# Substitutions in a minibinder against a Chloroflexota UspA domain-containing protein

The target was a UspA domain-containing protein from Chloroflexota.

Target sequence: MPTILYPTRGGRSSYPNQDYVFTLAREQHADLLLLYVSNVEFLGMVSRAKVVDIETELDHMGEFLLAMAQERAQKAGVEAEILVRRGDFNEVLRQVIAEHAVDTLVLGAPSEETGLTTLEFLQSLSQNLATESGVHVHLIQDGNPIGVFAPQEGTPDA

Starting binder: MDLEEVERIRRRFGRDEIRRYREGAEELLEYLDELEEEVEDEEDKDAIAKIRDLLEEFRDFLEEVQ

Co-folded model of the target and the binder:
């Protein structure tokens, strides 16, 4: 059974991207892993004893918003599992890809993004992830693929 | 959300936990407002604003299913 990994914060702004992921999962007959990664970098700004409470509230939010995404996946005929992790985004991705034998990673780009430099960065990041982790990467924006990257040593064909 | 989604969410999380999550989200929103006033770096402000927007959506969902 192929496995698709989709890191997302959830919420309605991600619904077009969620729909792309559900279609891809049905086409590939894949299981879906919905991943929420708690970004705690802003917590270093406070350096207080309240860090644990903040992390707990963020985890509750991630669990809830991804539970809604899981309900949407079920309605679309897709089997989905929720993973909640804390830490560095790239390190967490590598760990989850290995732990779950992920075949395809789907990454969402911001809908407001119009700069060529930012898109070039995301494309380069996507190719590096594909090659380093041995997975196919779909870079999507507003529900539309803007690049698909295969693991190889050659040039990417985005 | 449709009524069926609301009922599934209520069953999954429970009404007491939904209320607790809403209250926690409101407390964190107030804290983020204070933190944003203390932070000078624009990247940190942008990160806080993005989390605040998502927390507001989270709270609104919780109120919808409450």

All structures and outcomes here are predictions from a structural model, plausible but never checked by experiment.

## 1. Glutamate 5 to tryptophan

Glu5, in the binder's first helix, lay against target Lys75 and formed a salt bridge with it. With tryptophan there, the binder showed a loss in predicted affinity relative to the starting design. Trp5 settled on target Met68, while binder Met1 lost its contact with that residue. The bulky ring may have disturbed its neighbours.

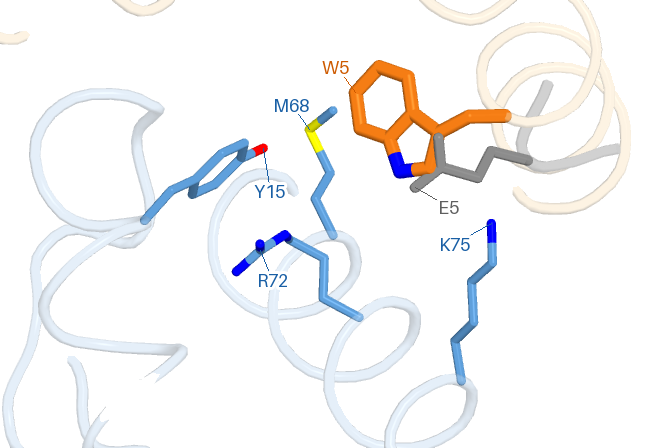
Glutamate 5 (gray) to tryptophan (orange), with target Tyr15, Met68, Arg72 and Lys75 in blue. In every panel, a dashed line is a polar contact in that particular model; the text counts only contacts that most of the models share.

## 2. Isoleucine 9 to aspartate, tyrosine 21 to leucine

Binder Ile9 in helix 1 touched target Phe64 and Met68, and binder Tyr21 in helix 2 touched target His60. I'd call this pair a heavy loser for predicted binding. The mutant could not be placed reliably on the target. A charge against a hydrophobic patch was a plausible cause, though neither substitution was tested alone.

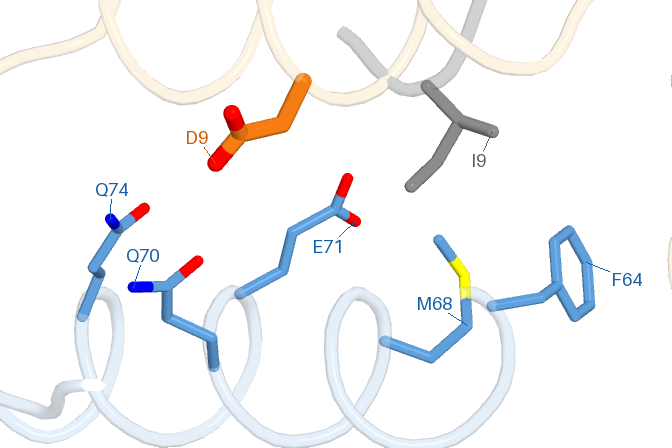
Isoleucine 9 to aspartate, near target Phe64, Met68 and Glu71.

## 3. Aspartate 44 to methionine, isoleucine 51 to tyrosine

In binder helix 3, Asp44 grazed target Met45, and Ile51 rested on target Phe42. For this mutant, the computed affinity declined. Met44 packed against target Met45, and Tyr51 reached target Leu58 as well as Phe42. The added contacts did not explain the loss.

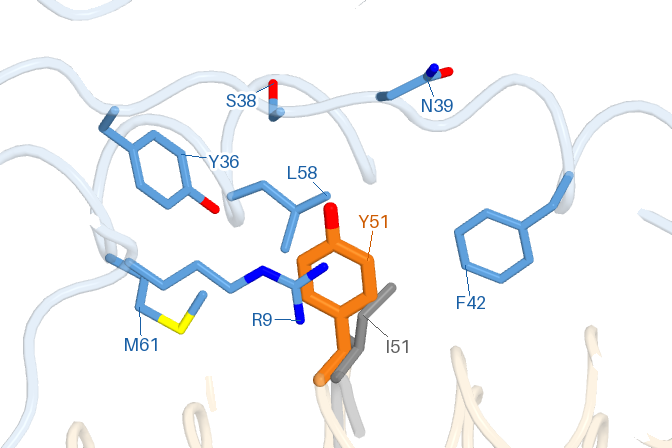
Isoleucine 51 to tyrosine, near target Phe42, Leu58 and Met61.

## 4. Glutamate 5 to aspartate

This substitution shortened binder Glu5, the partner of target Lys75, without changing its charge. The predicted effect on binding was unfavorable. Asp5 kept the salt bridge but no longer lay along the lysine, suggesting that side-chain reach mattered here and charge alone was not enough.

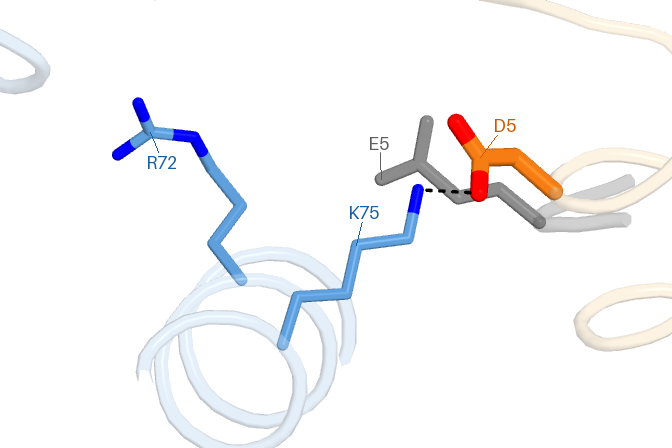
Glutamate 5 to aspartate, beside target Arg72 and Lys75.

## 5. Leucine 62 to glutamine, glutamate 64 to glutamine

Near the end of binder helix 3, Leu62 contacted target Phe64, and Glu64 formed a salt bridge with target Arg12. The model suggested that the two glutamines greatly hindered recognition of the target. Gln62 still met the ring, but Gln64 only brushed the arginine. Either the lost charge pair or a polar amide on a hydrophobic surface could have been responsible.

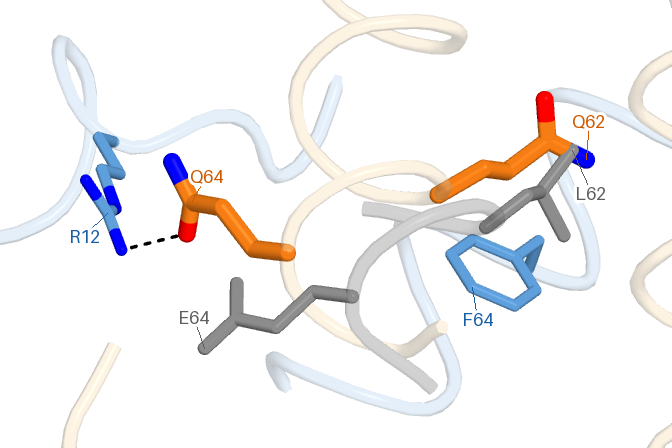
Leucine 62 and glutamate 64 to glutamine, with target Arg12 and Phe64.

## 6. Arginine 12 to valine, arginine 20 to asparagine

The binder's own Arg12, in helix 1, lay on target Ala67 and hydrogen-bonded to target Gln70. Its Arg20, in helix 2, paired with target Glu57. After both substitutions, the binder showed a large loss in expected affinity. No dependable binding arrangement emerged, perhaps because the shorter, neutral side chains could not reach those polar partners.

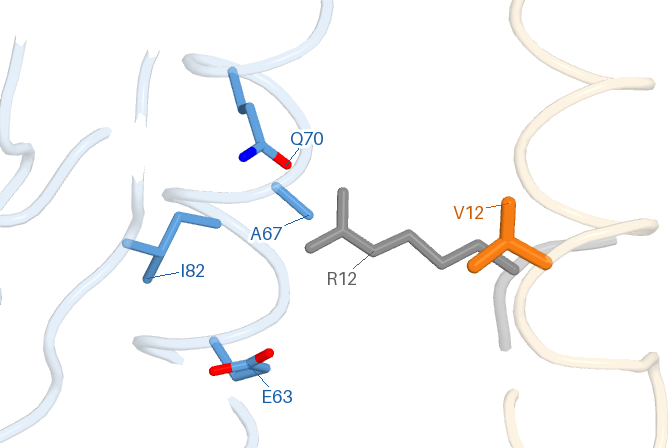
Arginine 12 to valine, overlaid on the earlier design's pose, with target Glu63, Ala67 and Gln70.

## 7. Phenylalanine 13 to methionine

Binder Phe13, in helix 1, sat against target Phe64 and Ala67. I'd rate methionine here a major loser for predicted binding. This substitution alone left the binder's placement uncertain. The likely inference was that a flexible chain could not replace a flat, rigid ring on this part of the target helix.

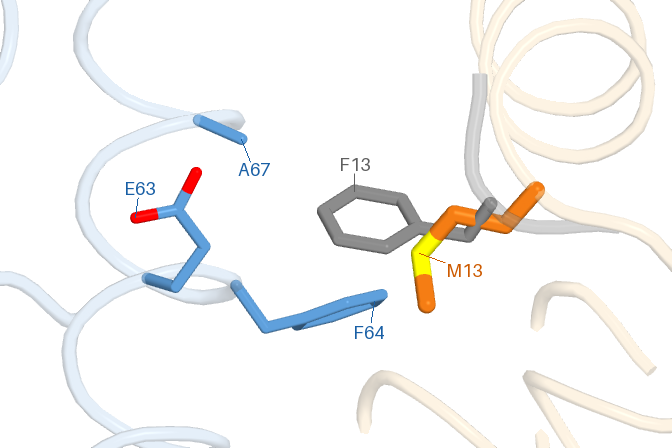
Phenylalanine 13 to methionine, overlaid on the earlier design's pose, with target Glu63, Phe64 and Ala67.

## 8. Phenylalanine 13 to threonine, isoleucine 51 to valine

Both substitutions shrank binder side chains: Phe13 on target Phe64 and Ala67, and Ile51 on target Phe42. For this mutant, the modelled affinity fell steeply. There was no trustworthy complex to inspect. Losing the Phe13 ring was probably enough, given the previous mutant, although the valine may have contributed.

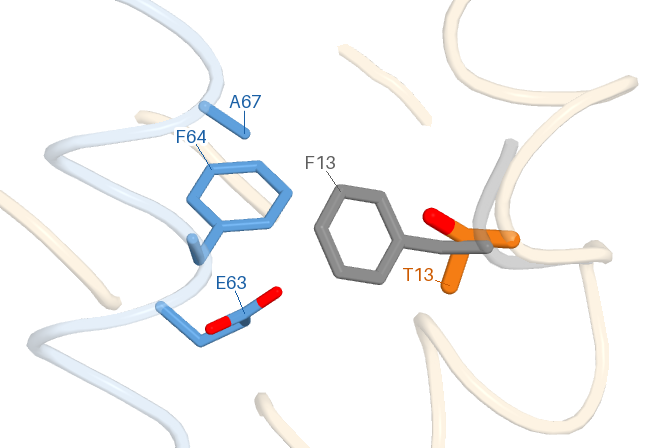
Phenylalanine 13 to threonine, superposed on the earlier design's pose, near target Phe64 and Ala67.

## 9. Glycine 24 to alanine

Binder Gly24, in helix 2, made only glancing contact with target Glu57. Adding a methyl group was predicted to be strongly unfavorable. Ala24 pressed against that glutamate, while binder helix 3 lost contacts with target Leu65 and Gly11. Glycine may have allowed a close approach that even alanine disturbed.

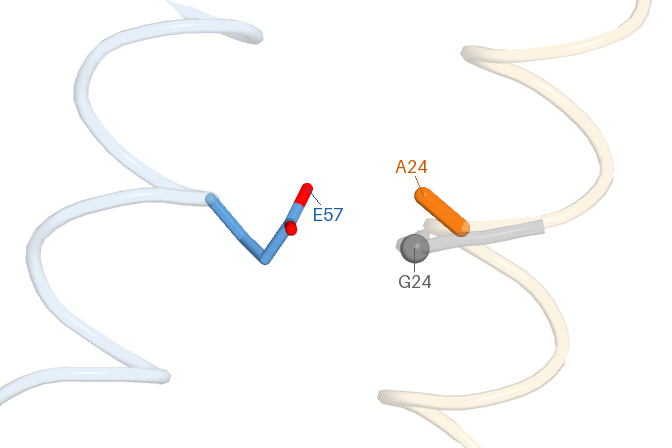
Glycine 24 to alanine, opposite target Glu57.

## 10. Isoleucine 9 to alanine, tyrosine 31 to methionine

Binder Ile9 touched target Phe64 and Met68, while Tyr31 in binder helix 2 touched target Val46 and Ile54. I'd call the pair neutral for predicted binding, and it was not kept. The binder shifted, with Ala9 retaining only target Met68 and Met31 meeting target Asp53. New contacts, including a hydrogen bond from binder Glu5 to target Tyr15, may have offset the lost packing.

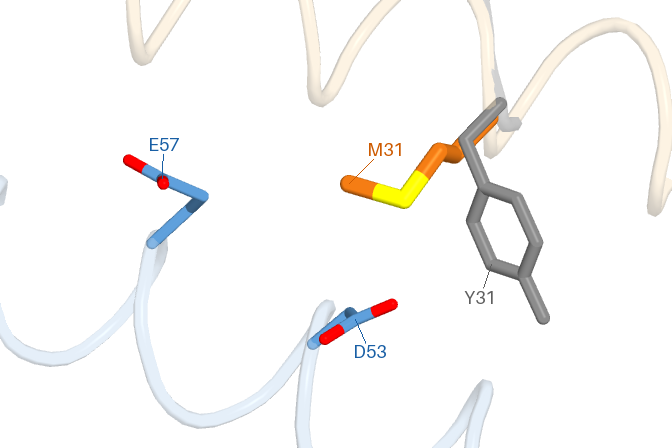
Tyrosine 31 to methionine, with the old binder overlaid on the new pose, near target Asp53 and Glu57.

## 11. Leucine 35 to isoleucine, leucine 62 to valine

Binder Leu35, in helix 2, leaned on target Phe42 and Val46, and binder Leu62 on target Phe64. The computed affinity of this mutant dropped sharply. Ile35 scarcely reached its partners, whereas Val62 kept its contact. Both replacements branch close to the backbone, which may have cost reach and helix stability.

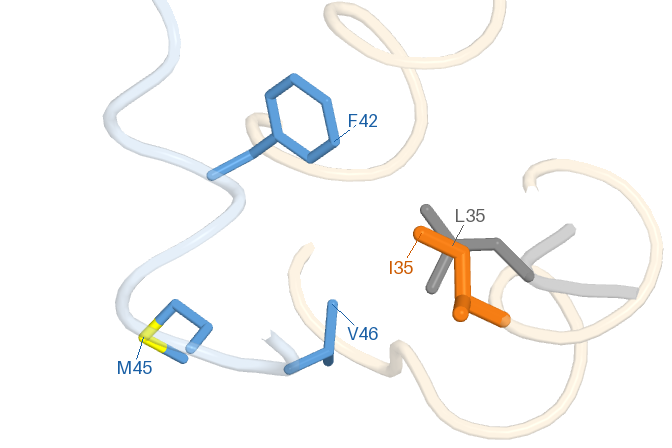
Leucine 35 to isoleucine, with target Phe42, Met45 and Val46.

## 12. Glutamate 5 to aspartate, arginine 20 to tyrosine

Binder Glu5 and Arg20 formed salt bridges with target Lys75 and Glu57, respectively. The predicted verdict on replacing them was highly unfavorable. The model found no convincing way to seat the binder. Asp5 alone had done less harm, so Tyr20 probably added to the damage, perhaps by removing a positive charge near an acidic residue.

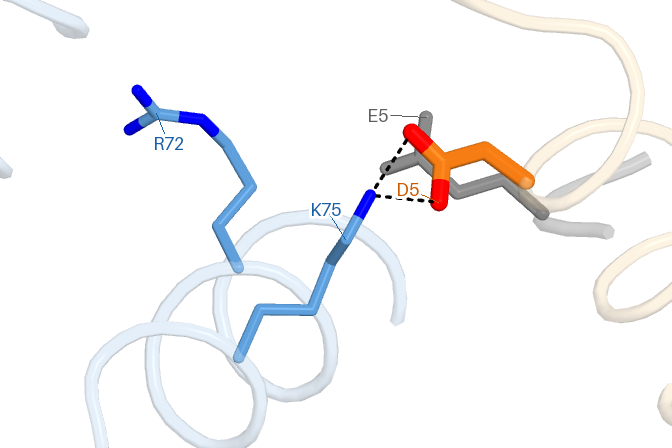
Glutamate 5 to aspartate in the double mutant, with target Arg72 and Lys75.

## 13. Glutamate 5 to leucine, arginine 12 to serine

Binder Glu5 engaged target Lys75, and binder Arg12 engaged target Ala67 and Gln70. After these substitutions, predicted affinity was far below that of the best design so far. Both new residues merely skimmed target Glu71. Binder Glu4 took over the salt bridge to target Lys75, making the missing arginine my main suspect, though its effect was not isolated.

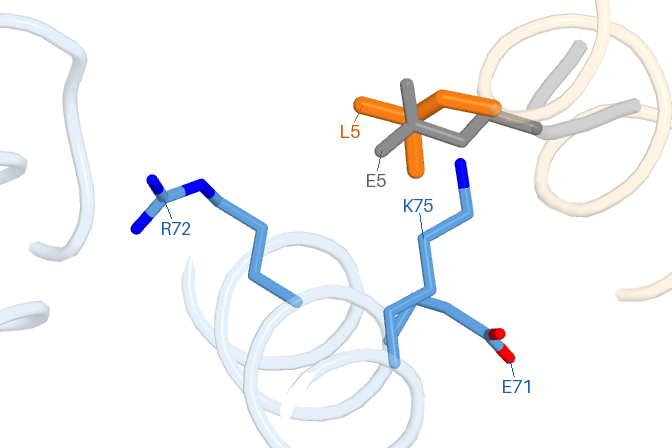
Glutamate 5 to leucine, near target Glu71, Arg72 and Lys75.

## 14. Phenylalanine 13 to leucine, leucine 55 to methionine

Binder Phe13 covered target Phe64 and Ala67, and Leu55 in binder helix 3 touched target Met61. I'd call this combination a big loser for modelled binding. Met55 preserved its contact, but Leu13 reached only target Phe64. That again pointed to a need for the ring, without clearing the methionine.

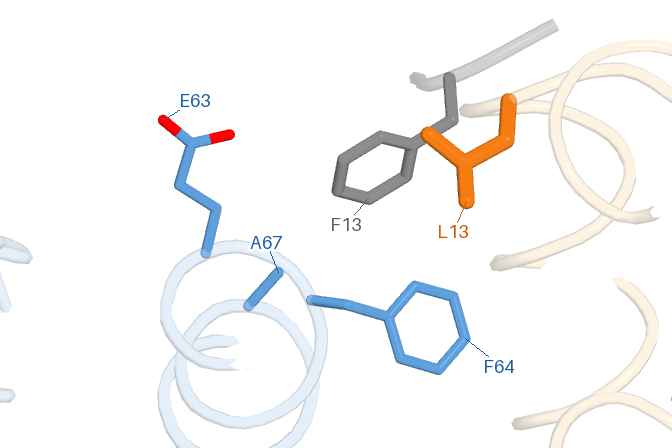
Phenylalanine 13 to leucine, with target Glu63, Phe64 and Ala67.

## 15. Leucine 54 to glutamate, phenylalanine 58 to tyrosine

In binder helix 3, Leu54 touched target Arg9, Met61 and Leu65, while Phe58 touched target Met61 and Phe64. The model suggested that this pair enhanced recognition of the target, and both substitutions were carried forward.

Glu54 still lay against target Arg9 and Met61 and added a salt bridge to the arginine. Tyr58 kept the old ring's partners and extended to target His60 and Leu65. Binder Val65 also met target Phe64. Charge pairing, broader aromatic packing or both could have produced the gain.

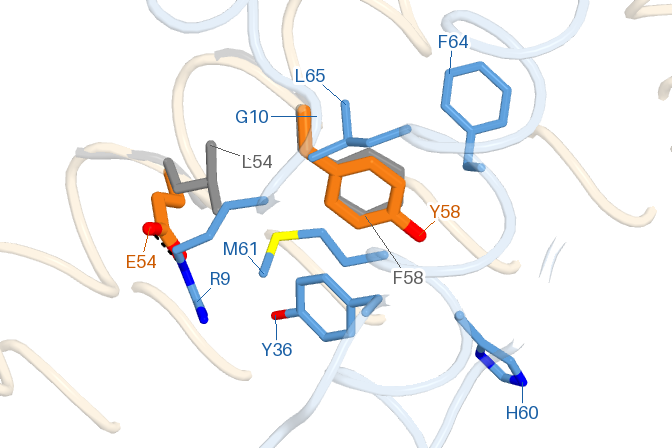
Leucine 54 to glutamate and phenylalanine 58 to tyrosine, with target Arg9, His60, Met61, Phe64 and Leu65.

## 16. Leucine 62 to phenylalanine

Binder Leu62 rested on target Phe64. With phenylalanine in its place, the binder showed a large loss in predicted affinity against the best design so far. Phe62 kept that contact, but binder Tyr21 came onto the same target ring and binder Val65 left it. The larger side chain may have crowded an already busy site.

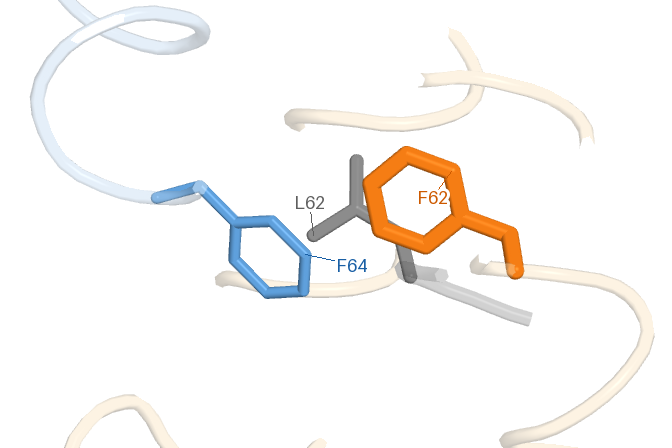
Leucine 62 to phenylalanine, beside target Phe64.

## 17. Tyrosine 21 to tryptophan, tyrosine 58 to glutamate

Binder Tyr21 touched target His60 and now hydrogen-bonded to target Glu63. Binder Tyr58 spanned target His60, Met61, Phe64 and Leu65. I'd judge this mutant a severe loser for predicted binding. Trp21 gained target Phe64 but lost the hydrogen bond, and Glu58 kept only target Met61 and Leu65. A carboxylate among hydrophobic residues was probably costly, though either substitution could have contributed.

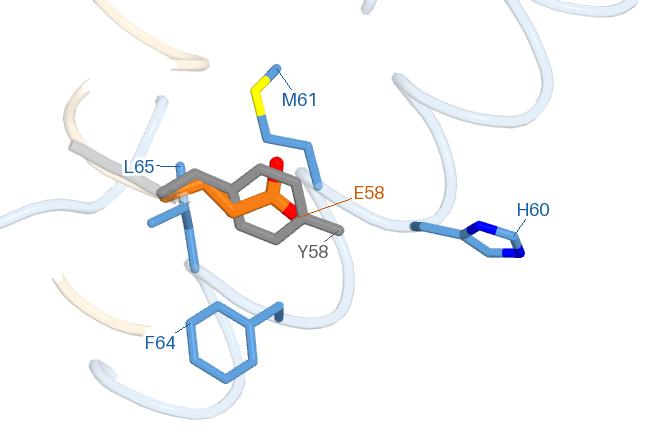
Tyrosine 58 to glutamate, with target His60, Met61, Phe64 and Leu65.

## 18. Glutamate 5 to methionine

Binder Glu5 still lay along target Lys75 and formed its salt bridge. For the methionine mutant, the predicted affinity improved, making it the best design so far.

Met5 packed against target Glu71, and binder Glu4 picked up the bridge to target Lys75. Binder Arg12 also paired with target Glu71, and binder Ile9 regained target Met68. A long, unbranched, neutral side chain may have fitted beside the target glutamate while a neighbour satisfied the lysine.

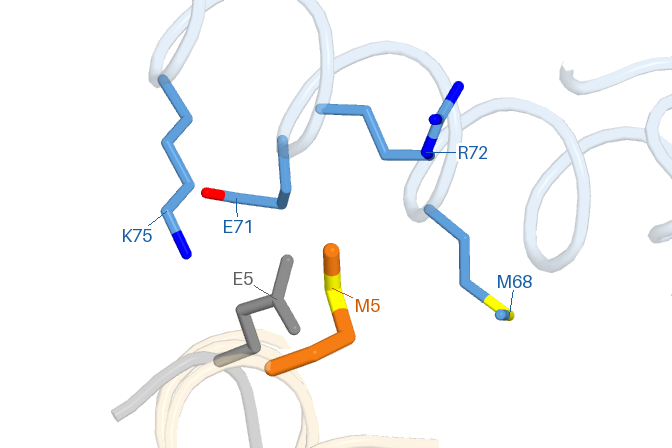
Glutamate 5 to methionine, with target Met68, Glu71, Arg72 and Lys75.

## 19. Aspartate 33 to serine

Binder Asp33, in helix 2, had no consistent contact with the target. Serine had essentially no effect on predicted binding and was not kept. Ser33 found no lasting partner either, which probably explained the indifference, although binder Asp44 lost a contact with target Phe42.

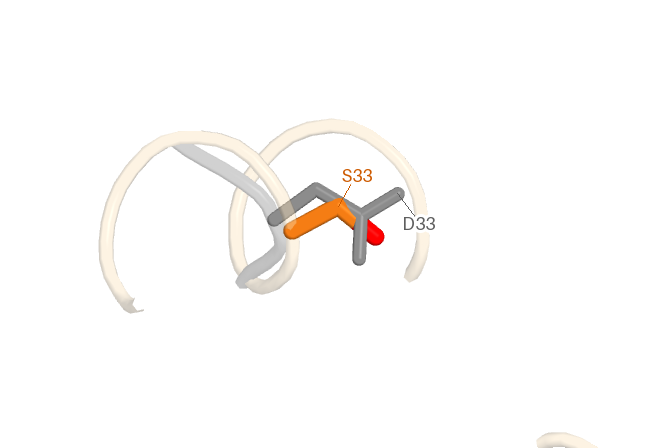
Aspartate 33 to serine, with no target residue near enough to show.

## The final design

The best design overall was mutant 18, combining glutamate 5 to methionine, leucine 54 to glutamate and phenylalanine 58 to tyrosine. It was predicted to bind far better than the starting design, with a confidently modelled interface.

Final binder: MDLEMVERIRRRFGRDEIRRYREGAEELLEYLDELEEEVEDEEDKDAIAKIRDELEEYRDFLEEVQ

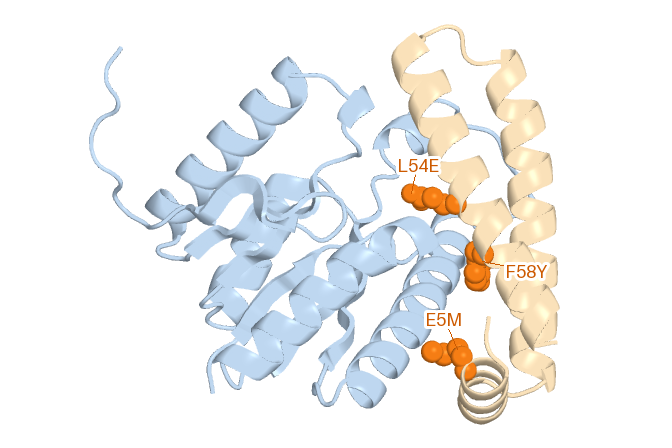
The final complex, with the target pale blue, the binder pale orange and the substituted side chains as orange spheres.

## What this target wants from a binder

The predictions favored a hydrophobic centre over target Met61, Phe64, Leu65, Ala67 and Met68. The binder covered it with aromatic rings at 13, 58 and 61 and with aliphatic Ile9, Leu55 and Leu62. Further along, binder Leu28, Tyr31, Leu35 and Ile51 covered a second patch around target Phe42, Val46 and Ile54.

At the edges, the favored design matched polar partners. Binder Glu54 paired with target Arg9, binder Glu57 and Glu64 with target Arg12, and binder Asp2 and Glu4 with target Lys75. Binder Arg12 engaged target Gln70 and Glu71, and binder Tyr21 hydrogen-bonded to target Glu63. Flexible methionine suited binder position 5, where tryptophan and aspartate had hurt the starting design.

The clearest predicted things to avoid in the binder were removing the Phe13 ring, enlarging Gly24 and putting phenylalanine at 62. Double mutants also argued, less directly, against acids at 9 or 58, beta-branched residues at 35 or 62, and giving up the charges at 12, 20 or 64.